Researcher: Which part of the target does this binder cover, and what chemistry does it meet there?

Modeller: The target is an EthD domain-containing protein from Pseudomonadota. The binder, a helical miniprotein of 90 residues, lies against target helices and the short loop between them. That surface mixes greasy patches with acidic and basic side chains, so a binder needs both nonpolar contact and well-placed charge. Everything said here about structure or outcome is a model's prediction, not a laboratory result, and whether any design really binds is unknown.

Researcher: These are the two starting sequences.

Target: MAFKSIALLKKKPGLTRQQFIDYYENNHAPLIVRLTPGIKAYHRNFIDWNGAFEAADGSETNFDCVTEVWFEDRAAYDKAMAVLTSPDVAQAIADDEENVFDRSKTRMFVVDETKSPIG
Starting binder: MREIKRLLRRLGFTREEREVLAIYLQGLRESESREARRIFRRAIRELRRARSKGEAKRVLRRALEELEREFPSDDEMESGINMLINRFLR

A model of the two together, with the target as the first chain:
Amino acid sequence: MAFKSIALLKKKPGLTRQQFIDYYENNHAPLIVRLTPGIKAYHRNFIDWNGAFEAADGSETNFDCVTEVWFEDRAAYDKAMAVLTSPDVAQAIADDEENVFDRSKTRMFVVDETKSPIG
Amino acid sequence: MREIKRLLRRLGFTREEREVLAIYLQGLRESESREARRIFRRAIRELRRARSKGEAKRVLRRALEELEREFPSDDEMESGINMLINRFLR
């Protein structure tokens, strides 16, 4: 995969896990696809907390979904970010996010992805 | 959008810089916000008078900082402004 970014999204207080998944998949993800140029892949990983390793300090996590987005390269990512963070587009995204995320907990960053050979 | 890219080219911005910056500037030009459109018009006027890439960067940085002050509770805009400044306008 060429260029990868990750978002950590916390479910909006008051939603069930299924309501969160339904809204994200049926409303937010389509909006992002429509507004974002250059997406090569866009995956949402909804965390199954049943049996997950617990934090050693007993703290709760600040996210319920790990979202992955790929772009061809840094230039494509930069263009996409310029679109997504312009005033009108940013407001449209923020308005939709108020329906599905606790926006105070959102984290976004790019990564240097590496892989182990398996065999 | 072509006119914005030509202006940026005259001021010494690379192709990659022009493509990213022109997208953002076009978004300001077309914004429903009167303040964003006003900031755009001032920035373009100042860019037309700029005599160096360094001066143009300062014009754009000031415009983006003014924009951030106009929308102080918009985390997505703040993040985008910081990206543009750190990547292209330092």
């Amino acid at each position: 995969m060429a260029f990868k970014s990750i978002a950590l999204l916390k479910k909006k207080p008051g939603l069930t896990r299924q309501q969160f998944i339904d809204y994200y998949e049926n409303n937010h993800a389509p909006l992002i696809v429509r507004l974002t140029p250059g997406i090569k892949a866009y995956h949402r990983n909804f965390i199954d907390w049943n049996g997950a390793f617990e934090a050693a300090d007993g703290s709760e996590t600040n996210f319920d979904c790990v979202t992955e987005v790929w772009f061809e390269d840094r230039a494509a990512y930069d263009k996409a970010m310029a679109v997504l963070t312009s005033p009108d587009v940013a407001q449209a995204i923020a308005d939709d996010e108020e329906n599905v995320f606790d926006r105070s907990k959102t984290r976004m960053f790019v990564v240097d992805e590496t892989k182990s050979p398996i065999g | 959008m072509r006119e914005i890219k030509r202006l940026l080219r005259r001021l010494g911005f690379t192709r990659e810089e022009r493509e990213v910056l022109a997208i953002y500037l076009q978004g300001l030009r077309e914004s429903e916000s009167r303040e964003a459109r006003r900031i755009f018009r001032r920035a373009i006027r100042e860019l037309r008078r700029a005599r160096s890439k360094g001066e143009a960067k300062r014009v754009l940085r000031r415009a983006l900082e003014e924009l951030e002050r106009e929308f102080p509770s918009d985390d997505e805009m703040e993040s985008g402004i910081n990206m543009l400044i750190n990547r292209f306008l330092r």

The starting design is the first incumbent. One candidate carries Tyr24Ala + Asp74Leu. In the binder's second helix, Tyr24 lies against target Ala82, Thr85 and Ser86, and its side chain hydrogen-bonds to the backbone of Thr85. Asp74, in a loop, grazes Ala90 and Gln91. Could this pair weaken the interaction?

Modeller: Yes, the predicted binding is far weaker, so the incumbent stays. The modelled complex is too uncertain to read new contacts. Alanine cannot make tyrosine's side-chain hydrogen bond, which may contribute, but the pair doesn't separate the two effects.

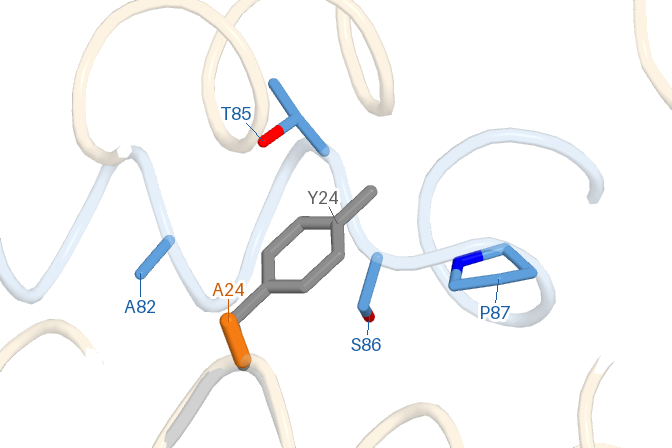
Tyr24Ala laid onto the earlier design's pose, with the old side chain in gray, the new one in orange and target Ala82, Thr85, Ser86 and Pro87 in blue. The close-ups each come from a single predicted structure, whose polar contacts are dashed; the description keeps to bonds found in a majority of the models.

Researcher: Next is Asp75Glu alone, at the start of the binder's fifth helix. Asp75 makes only slight contact with target Arg103. How does this candidate compare with the incumbent?

Modeller: It is predicted to bind much worse, and the incumbent stays. No reliable new contacts emerge. Glutamate keeps the negative charge and is only slightly longer, so the contacts don't explain so large a drop.

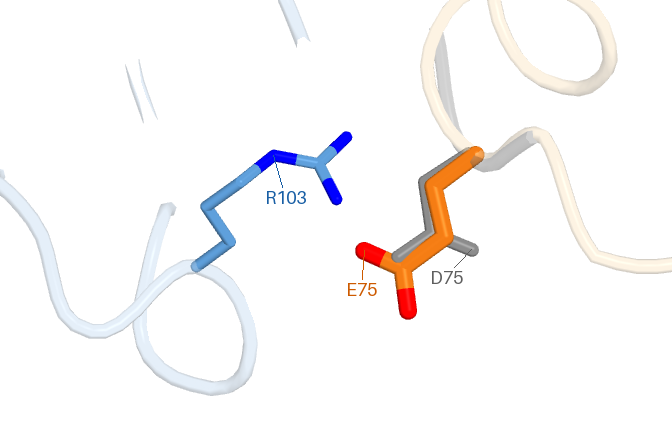
Asp75Glu laid onto the earlier design's pose, beside target Arg103.

Researcher: Consider Ile23Met + Phe88Leu. Ile23, in helix 2, nestles against target Lys79, Ala82 and Val83, while Phe88, in helix 5, rests on Asp78. How does the pair alter the interaction?

Modeller: The interaction is greatly diminished in the prediction, so neither substitution is kept. The new interface is unresolved. Leucine lacks phenylalanine's flat ring and methionine is more flexible than isoleucine; either change could matter.

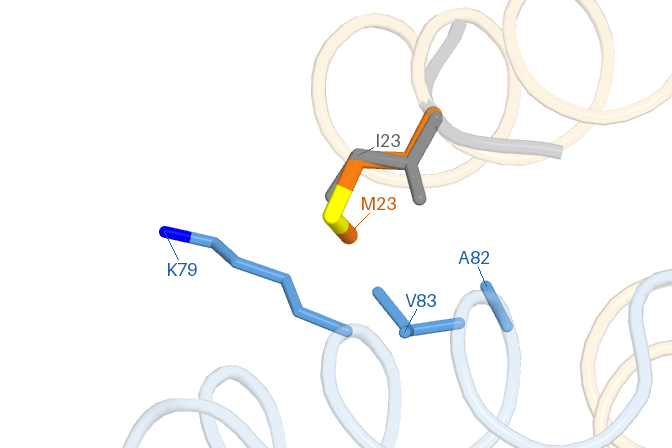
Ile23Met laid onto the earlier design's pose, with target Lys79, Ala82 and Val83.

Researcher: Now Glu19Gln + Glu32His. Glu19, in helix 2, forms a salt bridge with target Lys79. Glu32, in a loop, bonds to Asp88 through its own backbone, although its acidic side chain sits near that same acidic residue. Is the pair harmful or helpful?

Modeller: Harmful, apparently, and by a wide margin in the prediction. The incumbent is unchanged, and the new contacts can't be trusted. Neutral glutamine cannot keep a salt bridge with Lys79, a plausible part of the loss, though histidine's share is unknown.

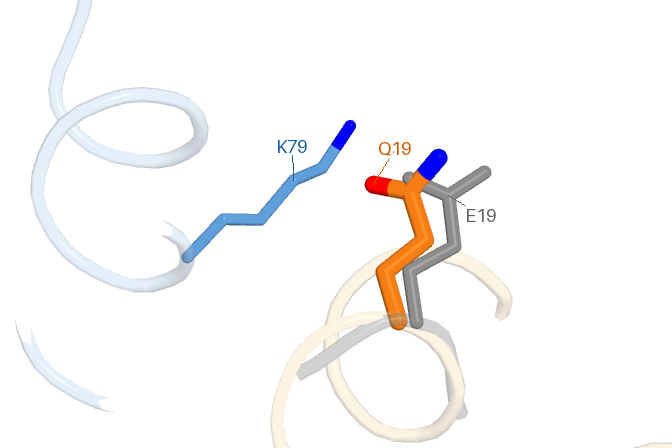
Glu19Gln laid onto the earlier design's pose, beside target Lys79.

Researcher: Could Arg87Glu + Phe88Tyr weaken the interaction? Both sit near the end of helix 5. Arg87 forms a salt bridge with target Asp78 but also lies near Arg74, a like charge. Phe88 covers Asp78.

Modeller: Yes, the model expects much weaker binding, and the incumbent stays. The new arrangement is unclear. Glutamate would replace an attraction to Asp78 with a repulsion, a likely contributor, but the tyrosine isn't tested separately here.

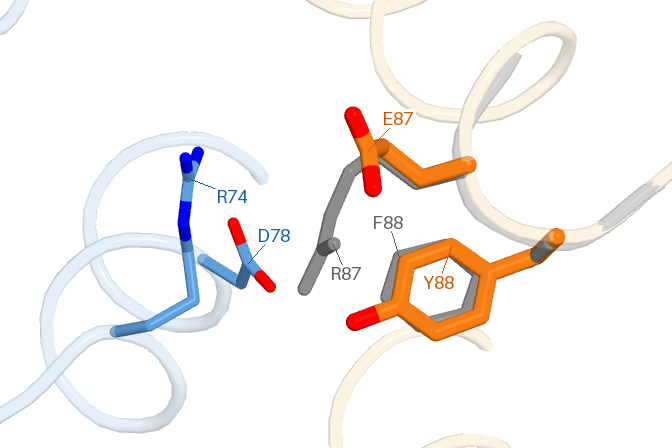
Arg87Glu and Phe88Tyr laid onto the earlier design's pose, with target Arg74 and Asp78.

Researcher: Val20Glu comes alone. Val20, in helix 2, contacts target Asp78 and Lys79. How does the candidate compare with the incumbent?

Modeller: Its predicted binding is far worse, so valine stays. The model settles on no dependable contacts. The new negative charge probably sits poorly beside Asp78, even with Lys79 nearby.

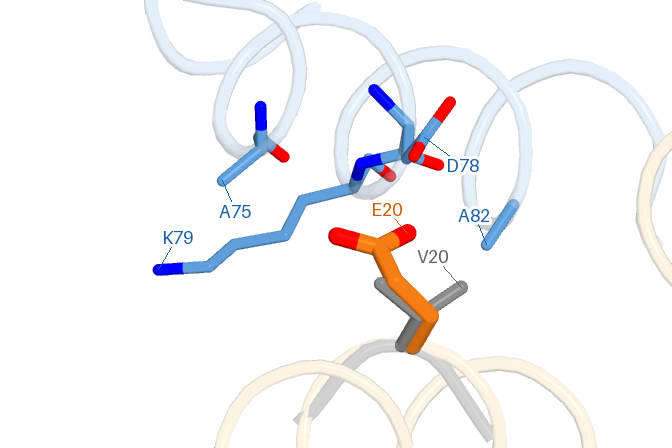
Val20Glu laid onto the earlier design's pose, with target Ala75, Asp78, Lys79 and Ala82.

Researcher: Back to position 75, with Asp75Leu alone. The aspartate still only skims Arg103. How does leucine alter the interaction?

Modeller: The interaction is greatly enhanced in the prediction, and this candidate becomes the incumbent. Leu75 itself still makes only slight contact with Arg103. Elsewhere, Ala36 gains contact with Pro87, Leu67 with Thr85 and Asp74 with Ala90, while Val20 loses Lys79, and Tyr24 loses Ala82 and its hydrogen bond to Thr85. A nonpolar residue may suit this spot better than an acidic one, but the local contacts don't account for the size of the gain.

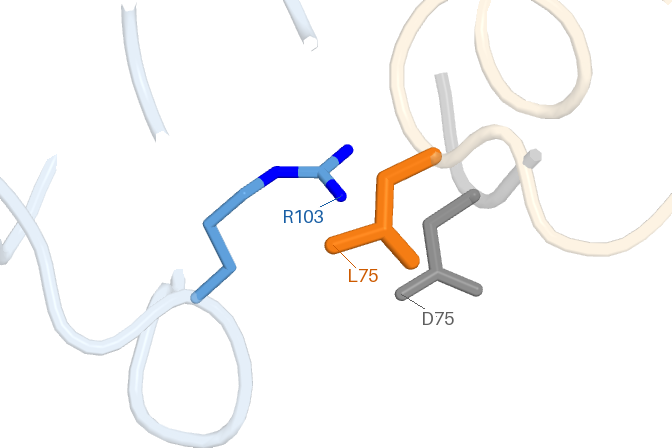
Asp75Leu beside target Arg103.

Researcher: With Leu75 in place, take Ser31Ile + Glu32Asn. Ser31 hydrogen-bonds to target Asp88, and Glu32 bonds to the same residue through its backbone. Is the pair harmful or helpful?

Modeller: Harmful, apparently, with a large predicted loss. The Leu75 design remains the incumbent. No clear interface replaces the old one. Isoleucine's side chain can't hydrogen-bond to Asp88 as serine's can, which may explain part of the result; asparagine's effect isn't isolated.

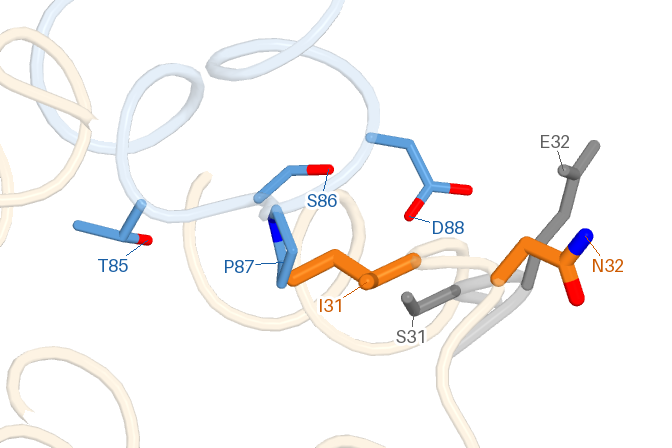
Ser31Ile and Glu32Asn laid onto the earlier design's pose, with target Thr85, Ser86, Pro87 and Asp88.

Researcher: Could Ile23Tyr + Leu67Ile weaken the interaction? Ile23 still fits against Lys79, Ala82 and Val83. Leu67, in helix 4, touches Thr85 and Pro87.

Modeller: Yes, it is predicted to weaken it severely, and both original residues stay. The contacts are again unreadable. Tyrosine is much bulkier than isoleucine and may not fit the same space, but the change at 67 could also contribute.

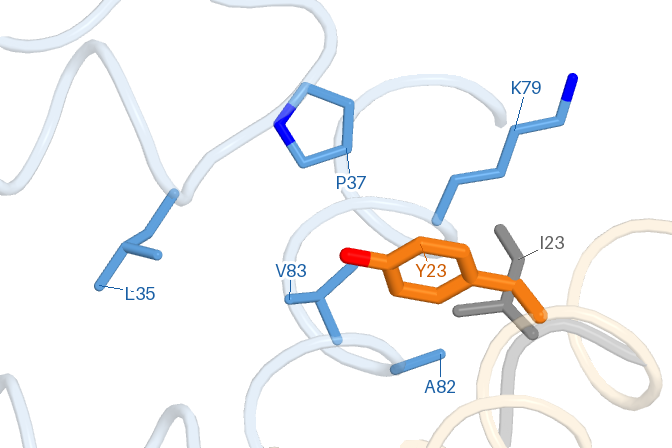
Ile23Tyr laid onto the earlier design's pose, with target Leu35, Pro37, Lys79, Ala82 and Val83.

Researcher: The next candidate has Ser73Asn + Asp74Leu, neighbours in the loop before helix 5. Ser73 has no steady target contact, and Asp74 now touches Ala90. How does it compare with the incumbent?

Modeller: It is predicted to bind better, and both substitutions are carried forward. Asn73 forms a hydrogen bond to Arg103 through its backbone, and Leu74 covers both Ala90 and Gln91. Glu76 loses its salt bridge with Arg103. Leucine's greasy side chain suits Ala90 better than a charged one would, a likely but unisolated benefit.

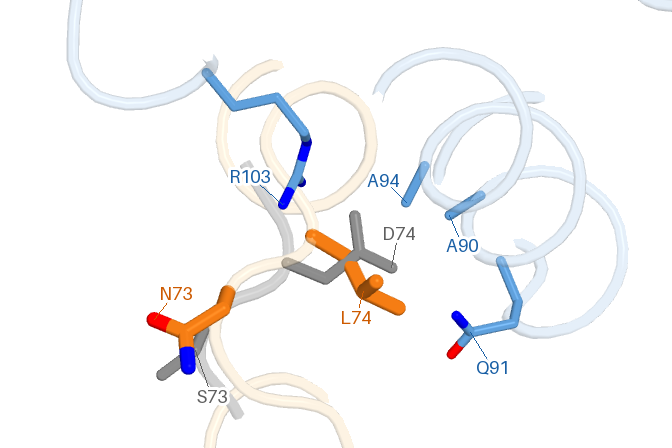
Ser73Asn and Asp74Leu with target Ala90, Gln91, Ala94 and Arg103.

Researcher: How does Leu75Phe + Phe88Ile alter the interaction? In this incumbent Leu75 contacts Arg103 and Thr106 more fully, and Phe88 still lies on Asp78.

Modeller: The interaction is strongly diminished in the prediction, so the incumbent holds. The modelled interface is too unsettled to interpret. Phenylalanine may be too large at 75, while isoleucine removes the aromatic ring at 88; the pair can't say which matters more.

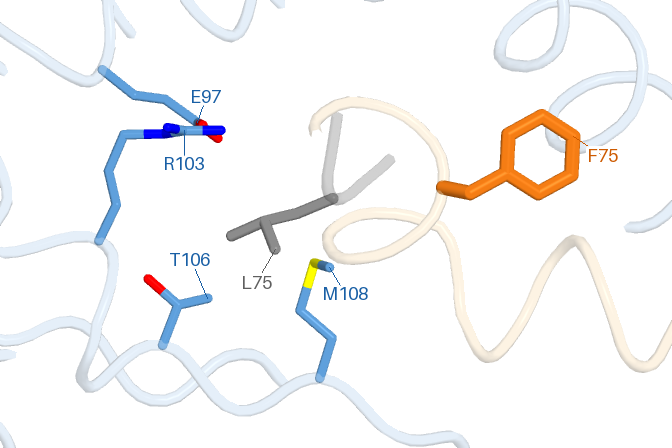
Leu75Phe laid onto the earlier design's pose, with target Glu97, Arg103, Thr106 and Met108.

Researcher: Glu16Ile + Met77Lys is next. Glu16, in helix 2, sits near Asp78, a like charge. Met77, in helix 5, contacts Thr85, Pro87 and Ala90. Is the pair harmful or helpful?

Modeller: Harmful, apparently, and the predicted loss is large. Nothing is carried forward, and no trustworthy contacts appear. Lysine brings a charge to a largely nonpolar spot by Pro87 and Ala90, a plausible cause, but Glu16Ile is not cleared.

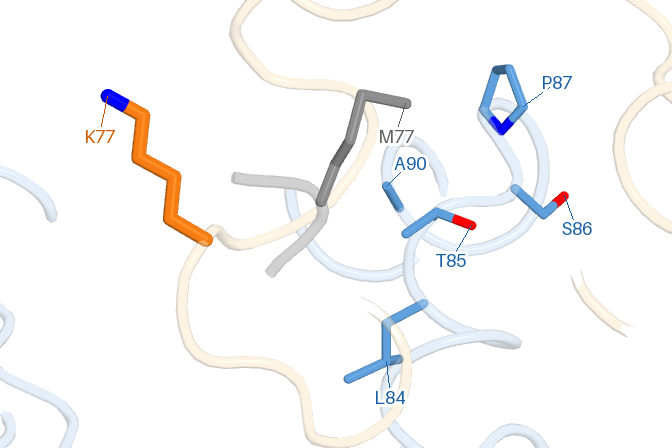
Met77Lys laid onto the earlier design's pose, with target Leu84, Thr85, Ser86, Pro87 and Ala90.

Researcher: Could Glu76Met + Phe88Tyr weaken the interaction? Glu76 touches Leu84 and Ile93 but lies near Glu97, another acid. Phe88 covers Asp78.

Modeller: Unlikely; the prediction is stronger binding, and both substitutions join the incumbent. Met76 keeps Leu84 and Ile93 and adds Met108. Tyr88 stays on Asp78 and hydrogen-bonds to it. Leu67 loses Thr85. Replacing an acid near Glu97 with a nonpolar side chain probably helps, though the tyrosine may deserve some of the credit.

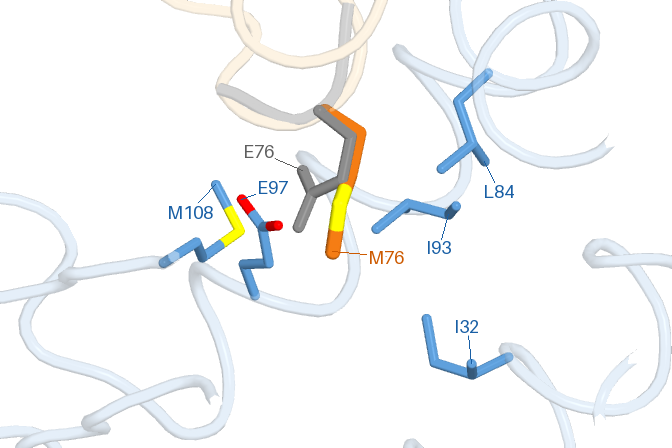
Glu76Met with target Ile32, Leu84, Ile93, Glu97 and Met108.

Researcher: Now Leu67Phe + Ser79Met. Leu67 touches Pro87, and Ser79, in helix 5, has minor contact with Met81 and Met108. How does the candidate compare with the incumbent?

Modeller: It is predicted to bind worse, so the incumbent stays. Yet Phe67 reaches Thr85 as well as Pro87, and Met79 contacts Met81 and Met108 more fully. Ala36 loses Pro87. The added contacts don't explain the decline; the larger side chains may carry a cost that the contacts don't show.

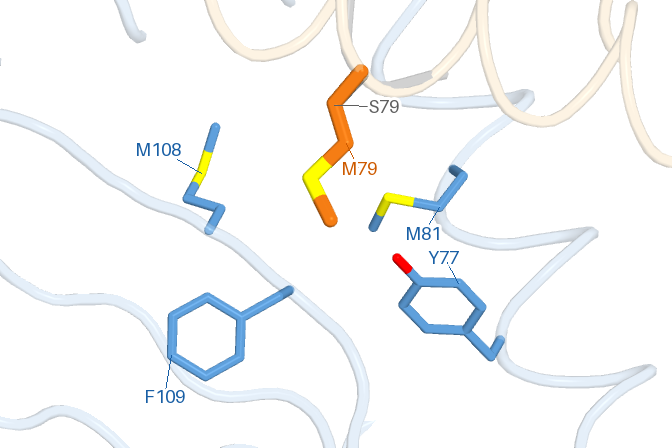
Ser79Met with target Tyr77, Met81, Met108 and Phe109.

Researcher: How does Tyr24Ala + Met83Tyr alter the interaction? Tyr24 now has only light contact with Ala82 and Thr85. Met83, in helix 5, rests on Asp78 and Met81.

Modeller: It leaves the predicted interaction essentially unaltered, and the incumbent is retained. Ala24 keeps the same light contacts. Tyr83 adds Tyr77 and hydrogen bonds to Arg74 and Asp78, while Ile81 gains Thr85 and Leu84 gains Ala82. Tyrosine's polar group can make bonds that methionine cannot, but no net gain follows.

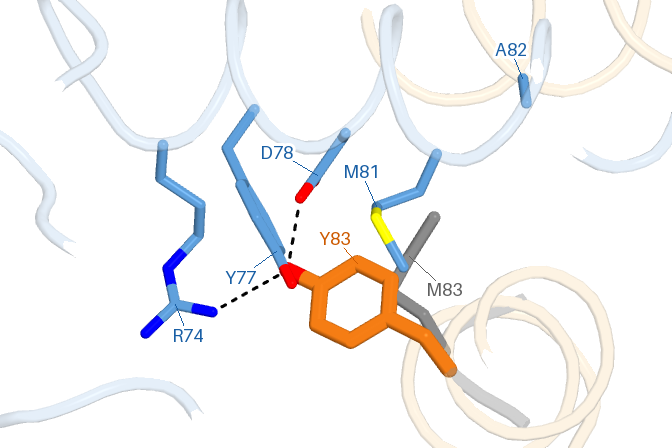
Met83Tyr with target Arg74, Tyr77, Asp78, Met81 and Ala82.

Researcher: Is Leu74Ile + Met76Arg harmful or helpful? Leu74 covers Ala90 and Gln91; Met76 meets Leu84, Ile93 and Met108.

Modeller: Harmful, apparently: predicted binding is worse, and neither change is kept. Ile74 loses Gln91. Arg76 keeps its three contacts and gains a salt bridge with Glu97; Glu16 also gains Ala75 and Leu67 gains Thr85. Placing a charge among nonpolar neighbours may outweigh the new salt bridge, but Ile74 could be responsible too.

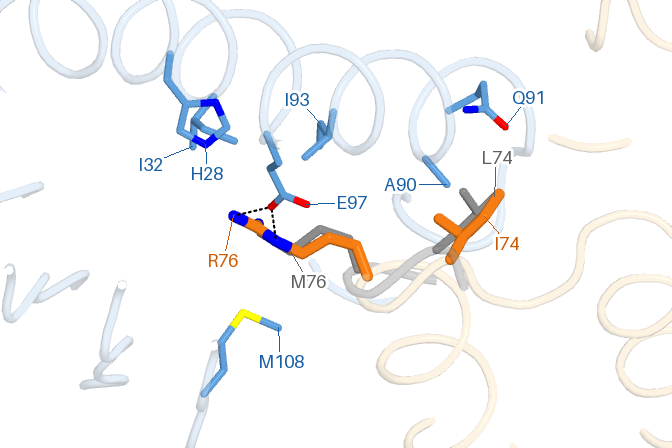
Leu74Ile and Met76Arg with target His28, Ile32, Ala90, Gln91, Ile93, Glu97 and Met108.

Researcher: Could Val20Met + Ile81Asp weaken the interaction? Val20 lies on Asp78, and Ile81, in helix 5, lightly touches Thr85.

Modeller: Yes, much weaker binding is predicted, and the incumbent remains. The new contacts are not clear enough to describe. Aspartate swaps a greasy side chain for a charged one, a possible cause, but methionine's part is unresolved.

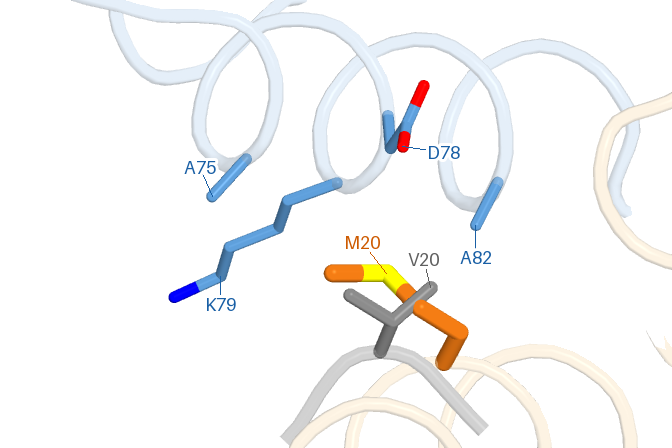
Val20Met with target Ala75, Asp78, Lys79 and Ala82.

Researcher: Next, Leu28Met + Leu75Gly. Leu28, in helix 2, has slight contact with Pro87, while Leu75 covers Arg103 and Thr106. How does the candidate compare with the incumbent?

Modeller: It is predicted to bind far worse, so both leucines stay. Met28 has no lasting target contact, and Gly75 only brushes Arg103. Met76 loses Ile93, and Met77 loses Pro87. Glycine has no side chain to cover the surface, which probably contributes, though the pair was tested together.

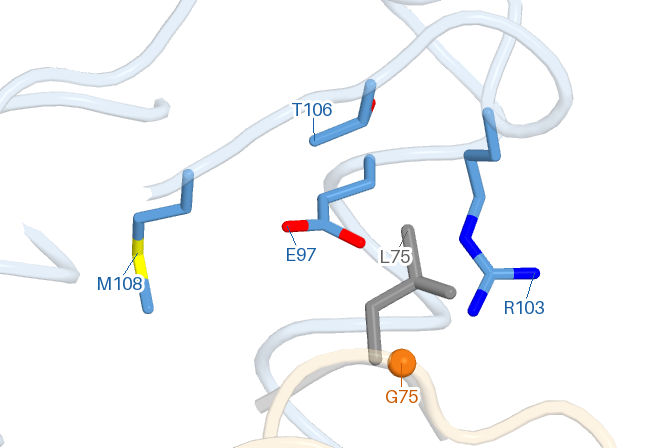
Leu75Gly with target Glu97, Arg103, Thr106 and Met108.

Researcher: How does Asn73Ser, alone, alter the interaction? Asn73 bonds to Arg103 through its backbone.

Modeller: The predicted interaction is about the same, and asparagine is retained. Ser73 keeps the backbone hydrogen bond, which plausibly explains the tolerance. Glu19 loses its contact with Lys79, without a clear effect on the outcome.

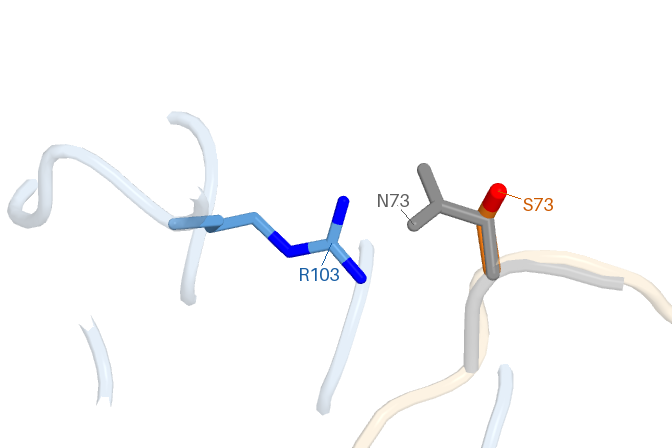
Asn73Ser beside target Arg103.

Researcher: Which design finishes as the overall best?

Modeller: The one carrying Ser73Asn, Asp74Leu, Asp75Leu, Glu76Met and Phe88Tyr. Its predicted binding is far better than the starting design's, and its modelled interface is confident.

Final binder: MREIKRLLRRLGFTREEREVLAIYLQGLRESESREARRIFRRAIRELRRARSKGEAKRVLRRALEELEREFPNLLMMESGINMLINRYLR

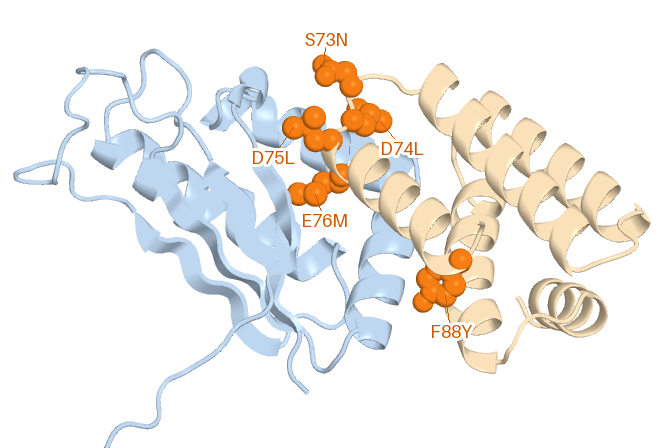
The whole final complex, with the target in pale blue, the binder in pale orange and the side chains that differ from the start as orange spheres.

Researcher: What does this target want from a binder?

Modeller: The predictions favor a nonpolar stretch at the start of helix 5 and the loop before it. Leu74 meets Ala90 and Gln91, Leu75 meets Arg103 and Thr106, Met76 meets Leu84, Ile93 and Met108, and Met77 meets Thr85, Pro87 and Ala90. Position 75 has the clearest evidence: leucine alone brings a large gain over aspartate, and glutamate alone a large loss. Phenylalanine and glycine there also fare badly, but only in pairs.

Researcher: And the other positions?

Modeller: In helix 2, they favor compact, nonpolar Val20 and Ile23. Glutamate at 20 fails alone; the other replacements at these two positions fail in pairs. Arg87 suits acidic Asp78, and Tyr88 adds an aromatic ring and a hydrogen bond there. Glu19 suits Lys79, while Ser31 and the backbone at 32 hold Asp88. Support for these polar positions comes from the contacts and paired tests. Position 73 tolerates asparagine or serine, since its backbone makes the bond.

Researcher: What is best avoided?

Modeller: New acidic side chains near Asp78, and charges among the nonpolar contacts around 76 and 77, although only Val20Glu tests such a change alone. Larger side chains deserve caution too, because extra contacts don't guarantee stronger predicted binding: Leu67Phe + Ser79Met gains contacts and still ranks worse.